# A nanobody against a bacterial VRR-NUC domain-containing protein

The target, a bacterial VRR-NUC domain-containing protein: MTEQQIQKEIIKYLESIGAYTIKTIRTNRAGTPDIIACLDGKFIAIEVKRKGNKPTPLQLAKIEQIRASGGIAFIAYSKDDVVKCLSGSF

The starting nanobody binder, numbered sequentially like the target: QVKLQQSGGGLVQPGGSLRLSCAASESSSGFAFAGWYRQAPGNQRELVATINLRGNTKYADSVKGRFTISRDNAKNTVYLQMNNLEPGDTAVYYCNLQDGLYPSESRNYWGQGTQVTVSS

A model of the two together, with the target as the first chain:
């Protein structure tokens, strides 16, 4: 699957559980995660990668900044990764 | 490597309260799931409470209404507030955190355990 196809699946899932979503295209900040969402009053940011691709150091630094501010941010290689984080159980 | 540091246990009288904490090291800047488990002598480890990234919680029936799990994502810390403690709550309490940065890897980490003793 392409990164865009993975992003579309993730957005559909997020909206199905009640999130307001934004797919980032151009921002004033380098390294902004691909998907931003509001769910249950929480800020969520998801960096999407195809299998075998790594996030850049800048993308990881942005994820850390978001988490330090109390947000939810992580790397997803599929919709299932997002489901595990947001709706999954042990 | 992620290291978990537990704190907050001890000896308390019936009806008392304790707050357990479990903090993850800087190398795990987040967690997807957190749980508290307990093990009394001669028993299997049992689930007490869980919390996911959204803040959804689940509790064992035996602690419902008395215990509250919470999390502070900025501090990589999970808490268990234990109120109205009973002698049956006496156990070693363990936290469990699942890595949240790469959910695809599903790595779990366990704390060292904290003794909680409820007796008069």
């Amino acid at each position: 699957m392409t990164e865009q196809q993975i992003q579309k699946e993730i957005i559909k899932y997020l909206e199905s559980i009640g999130a307001y979503t934004i797919k980032t295209i151009r921002t004033n900040r380098a390294g902004t995660p691909d998907i931003i969402a509001c769910l249950d009053g929480k800020f969520i940011a998801i960096e999407v990668k195809r299998k075998g691709n790594k996030p850049t150091p800048l993308q990881l630094a942005k994820i850390e900044q978001i988490r330090a501010s109390g947000g939810i941010a992580f790397i997803a290689y599929s919709k299932d990764d997002v489901v595990k984080c947001l709706s999954g159980s042990f | 490597q992620v290291k978990l540091q537990q704190s907050g246990g001890g000896l308390v009288q019936p009806g008392g309260s304790l707050r357990l904490s479990c903090a993850a090291s800087e190398s795990s800047s987040g967690f997807a799931f957190a749980g508290w488990y307990r093990q009394a002598p001669g028993n299997q480890r049992e689930l007490v409470a869980t919390i996911n990234l959204r803040g959804n919680t689940k509790y064992a029936d035996s602690v419902k209404g008395r215990f509250t799990i919470s999390r502070d994502n900025a501090k990589n810390t999970v808490y268990l507030q234990m109120n109205n403690l009973e002698p049956g709550d006496t156990a070693v309490y363990y936290c469990n955190l699942q890595d949240g940065l790469y959910p695809s890897e599903s790595r779990n980490y366990w704390g060292q355990g904290t003794q909680v003793t409820v007796s008069s």

All structures here are computer models, and every effect on binding is predicted from them rather than measured.

## CDR1, CDR3 and the target's Arg67

Is predicted binding lower or higher after Ser28→Ile + Asn56→Ile in the binder? Ser28, in CDR1, has no steady partner, and Asn56, in CDR2, grazes target Leu86.

Neither; it is essentially the same. Neither isoleucine finds a new partner. Binder Lys58 gains contact with target Ser89, while the backbones of binder Ser29 and Gly100 lose their hydrogen bonds to target Arg67. The starting design remains the running best.

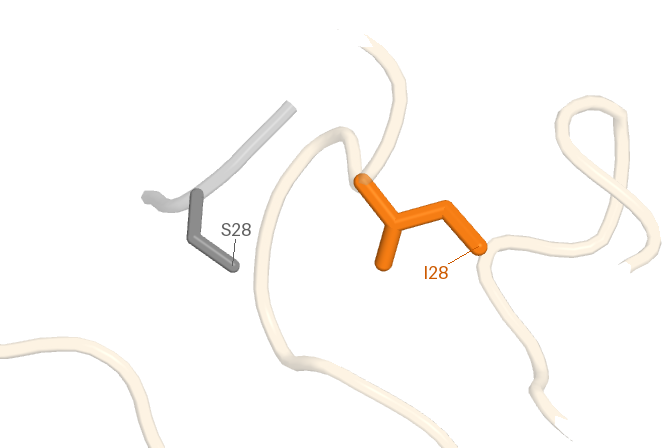
Ser28→Ile, with the old binder laid onto the new pose, the old side chain gray and the new one orange; target residues, blue in close-ups, are too distant to appear here. Throughout, dashed lines are the polar contacts of just the one model drawn; the text follows the consensus of the predictions, so the two can differ.

Does Ala32→Ile + Pro103→Phe push predicted affinity up or down? Ala32, in CDR1, brushes target Cys85, while Pro103, in CDR3, nestles against target Phe74, Asp81 and Cys85.

Down, and far down. No reliable binding pose emerges, and the pair is dropped. Phenylalanine may be too large for the proline's niche, though either mutation could be responsible.

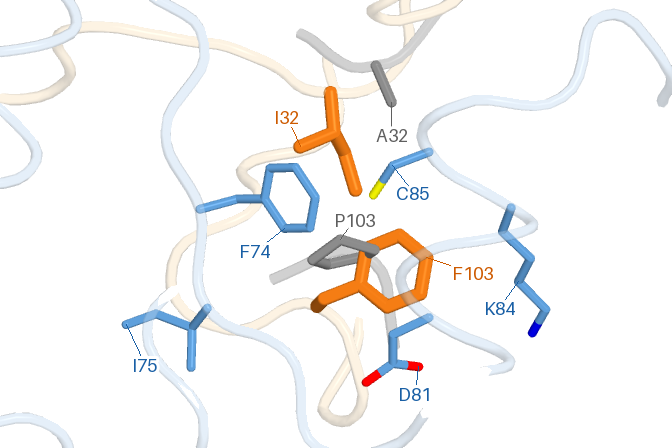
Pro103→Phe and Ala32→Ile with target Phe74, Asp81 and Cys85.

What is the expected effect of Gly30→Ser + Asn56→Ile on binding? Gly30, in CDR1, lightly touches target Arg67, as Asn56 does target Leu86.

Essentially none, so neither is kept. Ser30 rests against target Arg67, but Ile56 has no steady partner. Binder Ser29 loses its hydrogen bond to that arginine and binder Thr50 leaves target Phe90, so gains and losses may cancel.

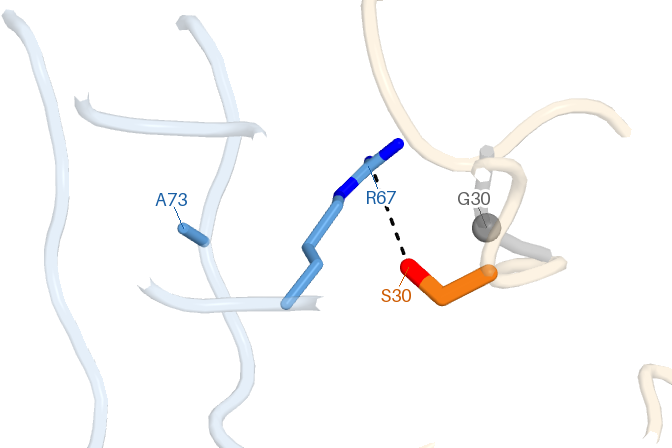
Gly30→Ser with target Arg67 and Ala73.

Is modelled binding lower or higher after Phe33→Leu + Ala34→Asn + Leu101→Ala + Ser104→Asn? In CDR1, Phe33 lies against target Lys84, Gly88, Ser89 and Phe90, and Ala34 has no steady contact. In CDR3, Leu101 meets target Leu60, Ile63, Arg67 and Ile75, with a backbone hydrogen bond to the last. Ser104 skims target Tyr77, Asp81 and Lys84.

Much lower, with no dependable pose, and the set is discarded. Alanine probably leaves Leu101's hydrophobic patch underfilled, but this round cannot single it out.

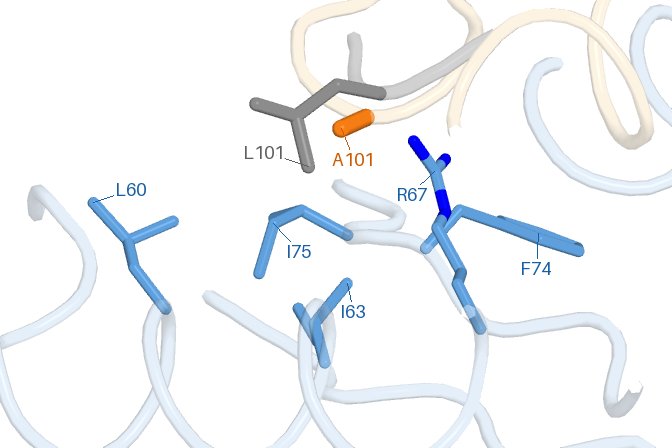
Leu101→Ala with target Leu60, Ile63, Arg67 and Ile75.

Does Gly100→Gln move predicted affinity up or down? This CDR3 glycine hydrogen-bonds to target Arg67 through its backbone.

Down, and the complex becomes uncertain, so glycine stays. With no side chain, glycine can adopt unusual backbone angles, which may help position the neighbouring binder Leu101.

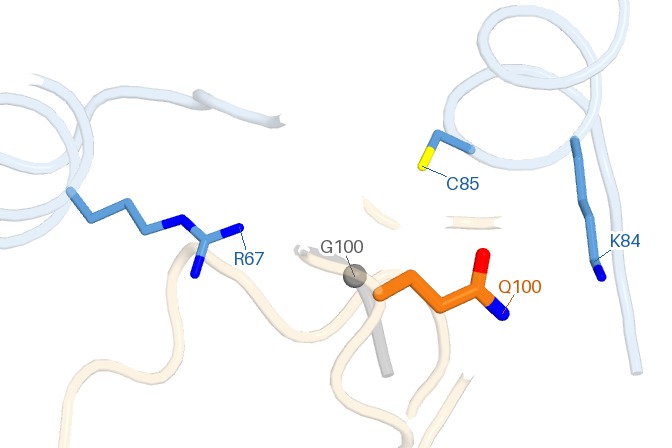
Gly100→Gln with target Arg67, Lys84 and Cys85.

## CDR2 and the target's C-terminal end

How is Gly35→Phe + Asn52→Ser + Arg54→Glu + Ser106→Ala expected to affect binding? Gly35, in CDR1, has no steady partner. In CDR2, Asn52 grazes target Leu86 and Gly88, while Arg54 lies along target Leu39 and Leu86 and forms a salt bridge with target Asp40. Ser106, in CDR3, brushes target Lys84.

It is expected to diminish binding greatly. The model cannot place this variant reliably, and it is dropped. One plausible cause is that Glu54 replaces attraction to target Asp40 with repulsion.

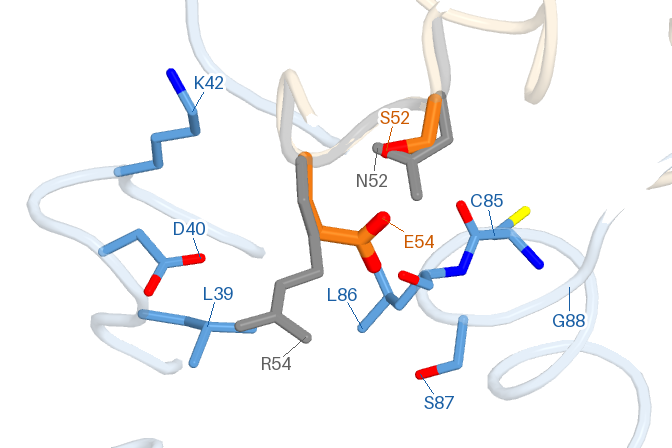
Arg54→Glu and Asn52→Ser, laid onto the earlier pose, with target Leu39, Asp40 and Leu86.

Is predicted binding lower or higher after Leu53→Tyr + Asn108→Arg? Leu53, in CDR2, sits against target Ile72, Phe74 and Cys85. Asn108, in CDR3, has no lasting contact.

About the same, and the running best is unchanged. Tyr53 keeps target Ile72 and Cys85 but loses Phe74, while Arg108 reaches target Phe90. The patch seems to tolerate an aromatic ring.

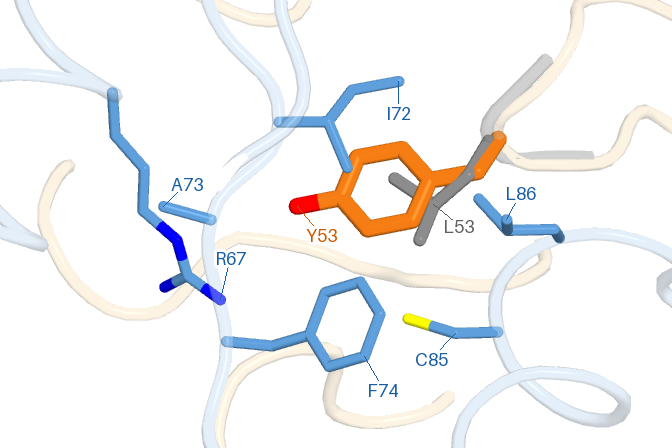
Leu53→Tyr with target Ile72, Phe74 and Cys85.

Does Ala32→Met + Phe33→Tyr + Thr50→Ala + Leu53→Ile push computed affinity up or down? Ala32 grazes target Cys85, and Phe33 covers target Lys84 and Gly88 through Phe90. In CDR2, Thr50 meets target Phe90, and Leu53 meets target Ile72, Phe74 and Cys85.

Up, by a wide margin, and all four enter the running best. Met32 lies against target Lys84 and Cys85, Tyr33 against Ser89 and Phe90, and Ile53 against Ile72, Cys85 and Leu86. Ala50 retains target Phe90, which binder Asn52 now also touches. Flexible methionine may fill space that alanine left empty, but the credit belongs to the group.

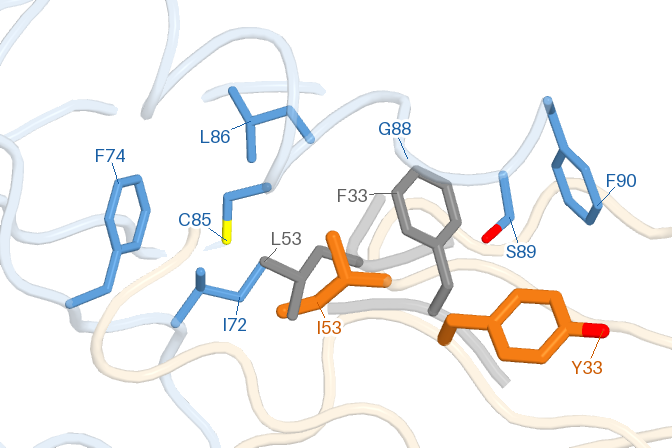
Leu53→Ile and Phe33→Tyr with target Ile72, Cys85, Leu86 and Phe90.

What should Tyr33→Leu + Arg54→His + Leu101→Met + Tyr102→Leu do to predicted binding? Tyr33 contacts target Ser89 and Phe90, and Arg54 pairs with target Asp40. Leu101 touches target Leu60 and Arg67 and hydrogen-bonds to the Ile75 backbone. Tyr102, in CDR3, rests on target Pro55, Ile75 and Tyr77.

Weaken it severely. No trustworthy pose remains, and none is kept. Two aromatic rings disappear, and the shorter, mostly neutral histidine is a poor substitute in a salt bridge; any of these could matter.

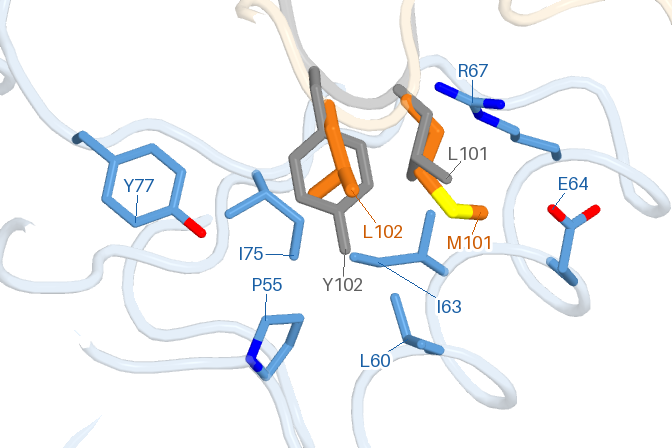
Leu101→Met and Tyr102→Leu with target Pro55, Leu60, Ile75 and Tyr77.

Is modelled binding lower or higher after Asn56→Ile alone? In the running best, Asn56 leans on target Phe90.

Neither, so asparagine stays. Isoleucine makes the same contact, suggesting that extra hydrophobicity earns little at this edge.

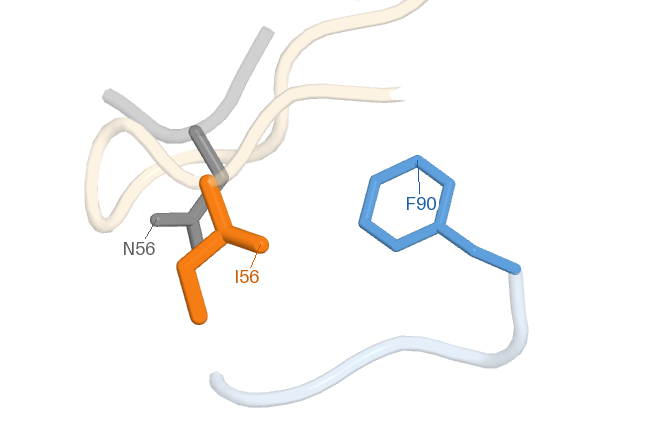
Asn56→Ile with target Phe90.

## The loop edges near target Arg67 and Lys84

Does Ser29→Ala shift predicted affinity up or down? This CDR1 serine only just reaches target Arg67.

Neither direction, it seems, and serine stays. Ala29 hydrogen-bonds to target Arg67 through its backbone, which needs no hydroxyl, so the serine side chain appears dispensable in this design.

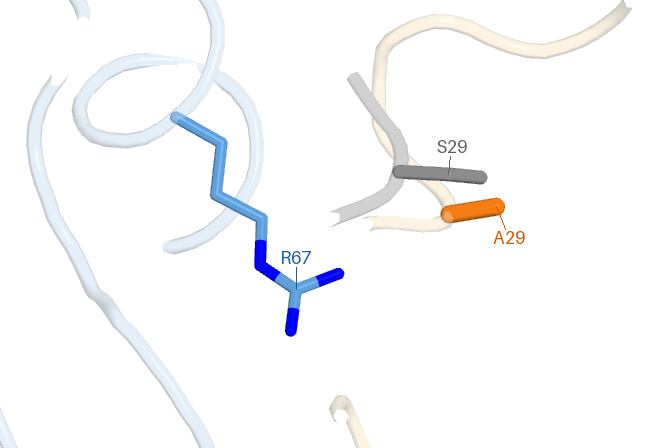
Ser29→Ala with target Arg67.

What is the expected effect of Gly30→Ser + Ser106→Pro? Gly30 grazes target Arg67, and Ser106 grazes target Lys84.

It is expected to enhance binding, and both join the running best. Ser30 settles against target Arg67, while Pro106 has no steady partner. Binder Leu101 regains contact with target Ile75 and binder Ser104 hydrogen-bonds to target Asp81, although binder Pro103 loses a backbone hydrogen bond to target Lys84. Proline may stiffen CDR3 usefully, but neither mutation is isolated.

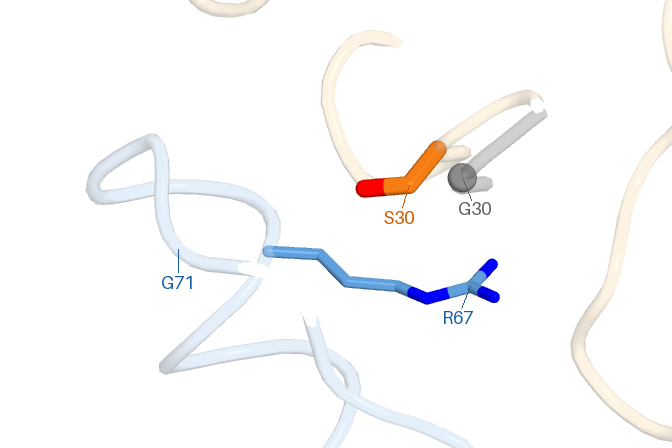
Gly30→Ser with target Arg67 and Gly71.

Is predicted binding lower or higher after Ser28→Thr + Ile51→Leu + Ile53→Val + Gly100→Gln? Ser28 has no steady partner. In CDR2, Ile51 skims target Phe90, and Ile53 sits against target Ile72 and Leu86. Gly100 lightly touches target Arg67, Phe74 and Cys85.

Lower, and the set is dropped. Contacts change little: Gln100 also brushes target Lys84, and binder Met32 reaches target Ile72. They do not explain the decline, but Gly100→Gln is a suspect, having lowered predicted binding by itself.

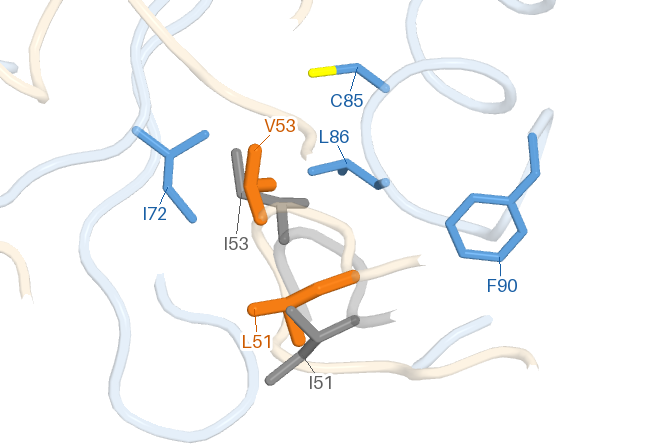
Ile53→Val and Ile51→Leu with target Ile72, Leu86 and Phe90.

Does Met32→Ala + Tyr33→Phe, which restores two starting residues, push computed affinity up or down? Met32 lies against target Lys84 and Cys85, while Tyr33 currently lacks a steady contact.

Down, so methionine and tyrosine stay. Ala32 keeps target Cys85 but no longer reaches Lys84, and Phe33 meets target Phe90. At least one of the two outgoing residues evidently helps, perhaps methionine through its reach.

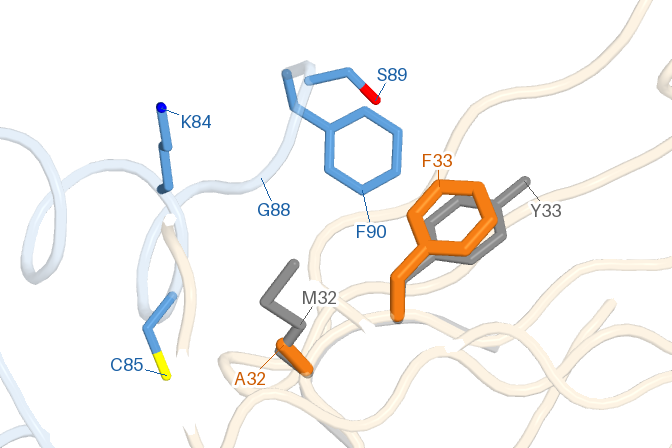
Met32→Ala and Tyr33→Phe with target Lys84, Cys85 and Phe90.

## The CDR3 tip and its neighbouring loops

How is Pro103→Gly expected to affect binding? The proline ring is tucked against target Phe74, Asp81 and Cys85.

It is expected to diminish binding greatly, so proline stays. Gly103 merely brushes target Ile75 and Tyr77. Binder Tyr102 loses target Pro55, Ile75 and Tyr77, while binder Asn52 gains target Gly88. Proline probably both fills its niche and holds the loop in shape for its neighbour.

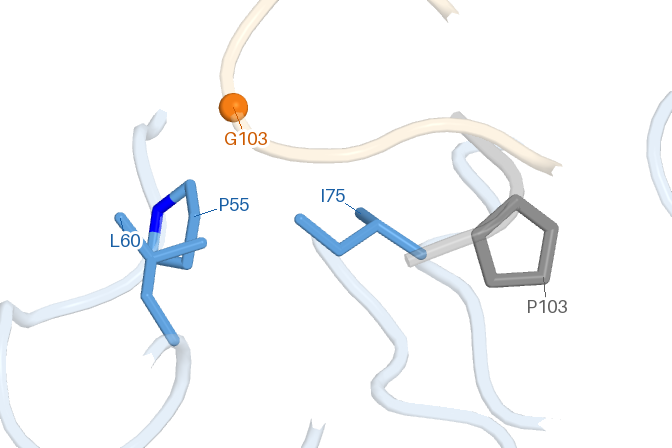
Pro103→Gly, with the old binder laid onto the new pose, beside target Pro55, Leu60 and Ile75.

Is modelled binding lower or higher after Ser28→Ile alone? Ser28 still has no steady contact with the target.

Higher, and the mutation joins the running best. Ile28 has no steady partner either, but binder Ser30 gains a hydrogen bond to the target Gly71 backbone, while binder Leu101 loses target Leu60. The benefit may come indirectly, through the shape of CDR1. It may also depend on context, since the same mutation paired with Asn56→Ile left the starting design's prediction unchanged.

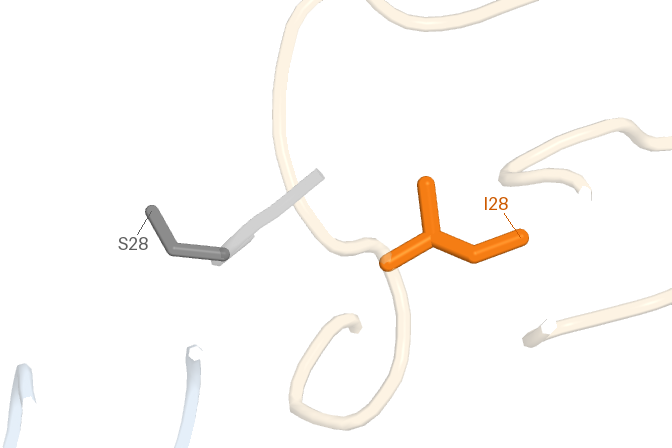
Ser28→Ile, with the old binder laid onto the new pose and no target residue near enough to draw.

Does Ser30→Arg + Tyr102→His send predicted affinity up or down? Ser30 hydrogen-bonds to target Arg67 and to the backbones of target Gly71 and Ala73. Tyr102 rests on target Pro55, Ile75 and Tyr77.

Far down, with no credible pose, and the pair is discarded. Arginine would bring bulk and a like charge next to target Arg67, and histidine offers less nonpolar surface than tyrosine. Either could be at fault.

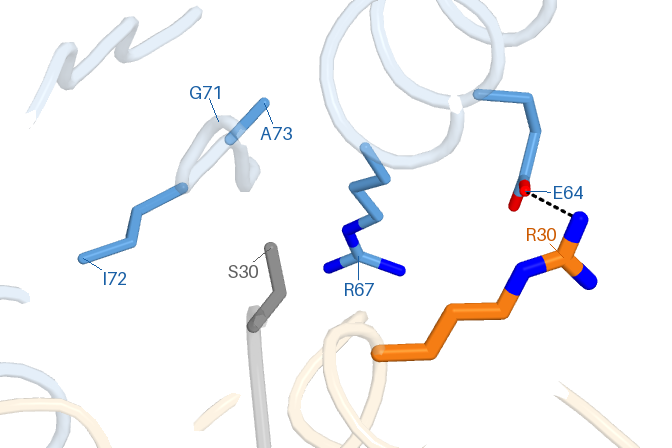
Ser30→Arg with target Arg67, Gly71 and Ala73.

What effect on binding is expected from Ile53→Asp + Asn56→Tyr + Leu101→Tyr + Pro103→Phe? Ile53 contacts target Ile72 and Leu86, and Asn56 target Phe90. Leu101 meets target Ile63, Arg67 and Ile75, and Pro103 target Phe74, Asp81 and Cys85.

A large loss. The binder's position becomes uncertain, and none is kept. Aspartate puts charge on a hydrophobic patch, and two large rings may crowd the CDR3 tip, though their shares cannot be separated.

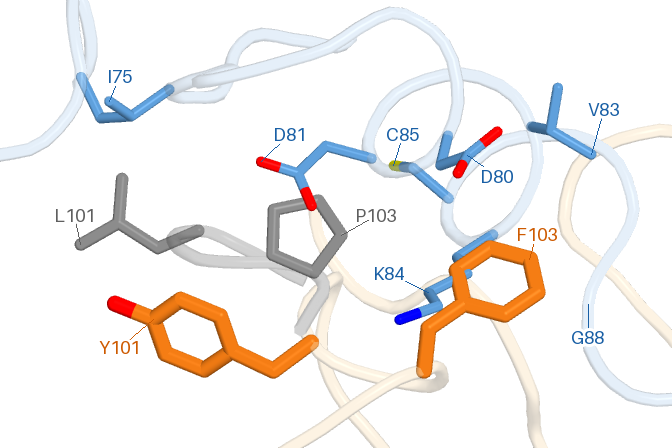
Leu101→Tyr and Pro103→Phe, laid onto the earlier pose, with target Ile75, Asp81 and Cys85.

Is predicted binding lower or higher after Ala50→Thr + Gly100→Ala? Ala50 sits against target Phe90, and Gly100 skims target Arg67, Phe74 and Cys85.

Lower, so both are dropped. Ala100 keeps the same light contacts. Thr50 loses target Phe90, as do binder Asn52 and Asn56, while binder Gln98 picks it up. Threonine may displace that ring from CDR2, or alanine may restrict the CDR3 backbone.

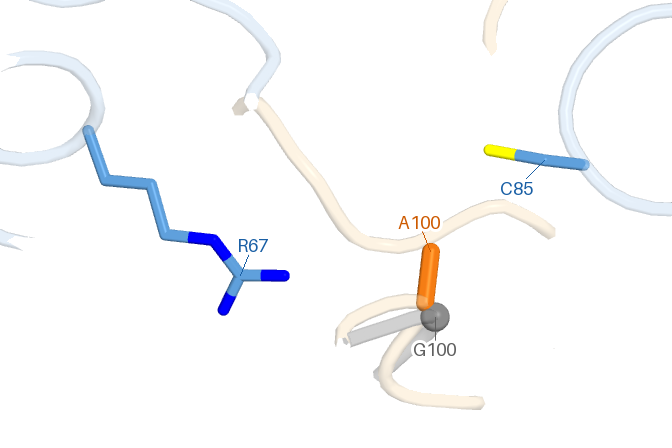
Gly100→Ala with target Arg67 and Cys85.

## The complete interface

The overall best carries Ser28→Ile + Gly30→Ser + Ala32→Met + Phe33→Tyr + Thr50→Ala + Leu53→Ile + Ser106→Pro. It is predicted to bind far better than the starting design, with a confidently modelled interface.

Its sequence: QVKLQQSGGGLVQPGGSLRLSCAASESISSFMYAGWYRQAPGNQRELVAAINIRGNTKYADSVKGRFTISRDNAKNTVYLQMNNLEPGDTAVYYCNLQDGLYPSEPRNYWGQGTQVTVSS

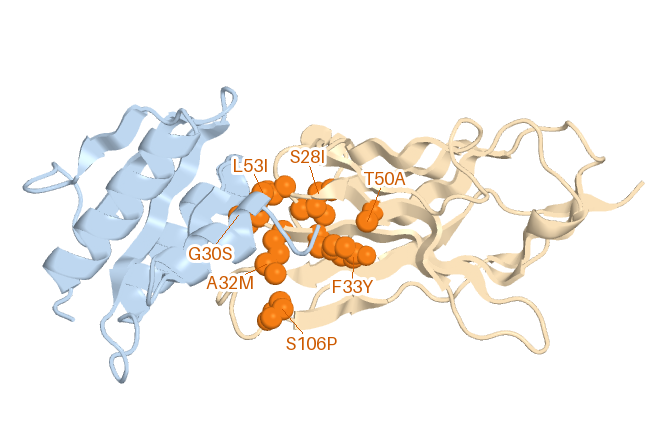
The final complex, with the target pale blue, the binder pale orange and side chains that differ from the start shown as orange spheres.

What does this target want from a binder? In CDR3, the predictions favor flexible Gly100 and rigid Pro103, both supported by single mutations. Between them, aliphatic Leu101 meets target Ile63, Arg67 and Ile75, and aromatic Tyr102 covers target Pro55, Ile75 and Tyr77. Binder Asp99 forms a salt bridge with target Arg67, and binder Ser104 hydrogen-bonds to target Asp81 and Lys84.

In CDR1, they favor small, polar Ser30 beside target Arg67, Met32 against target Cys85, and Tyr33 near target Phe90. In CDR2, they favor small Ala50 by target Phe90, hydrophobic Ile53 on target Ile72 and Leu86, and positive Arg54 opposite target Asp40. These preferences come from grouped mutations, so each is less certain. Binder Ile28 helps without steady target contact, and Pro106 may do likewise.

The predictions argue against replacing binder Gly100 or Pro103. More tentatively, they disfavor resizing Leu101, replacing Tyr102, placing an acid at binder position 53 or 54, or putting a bulky positive side chain next to target Arg67.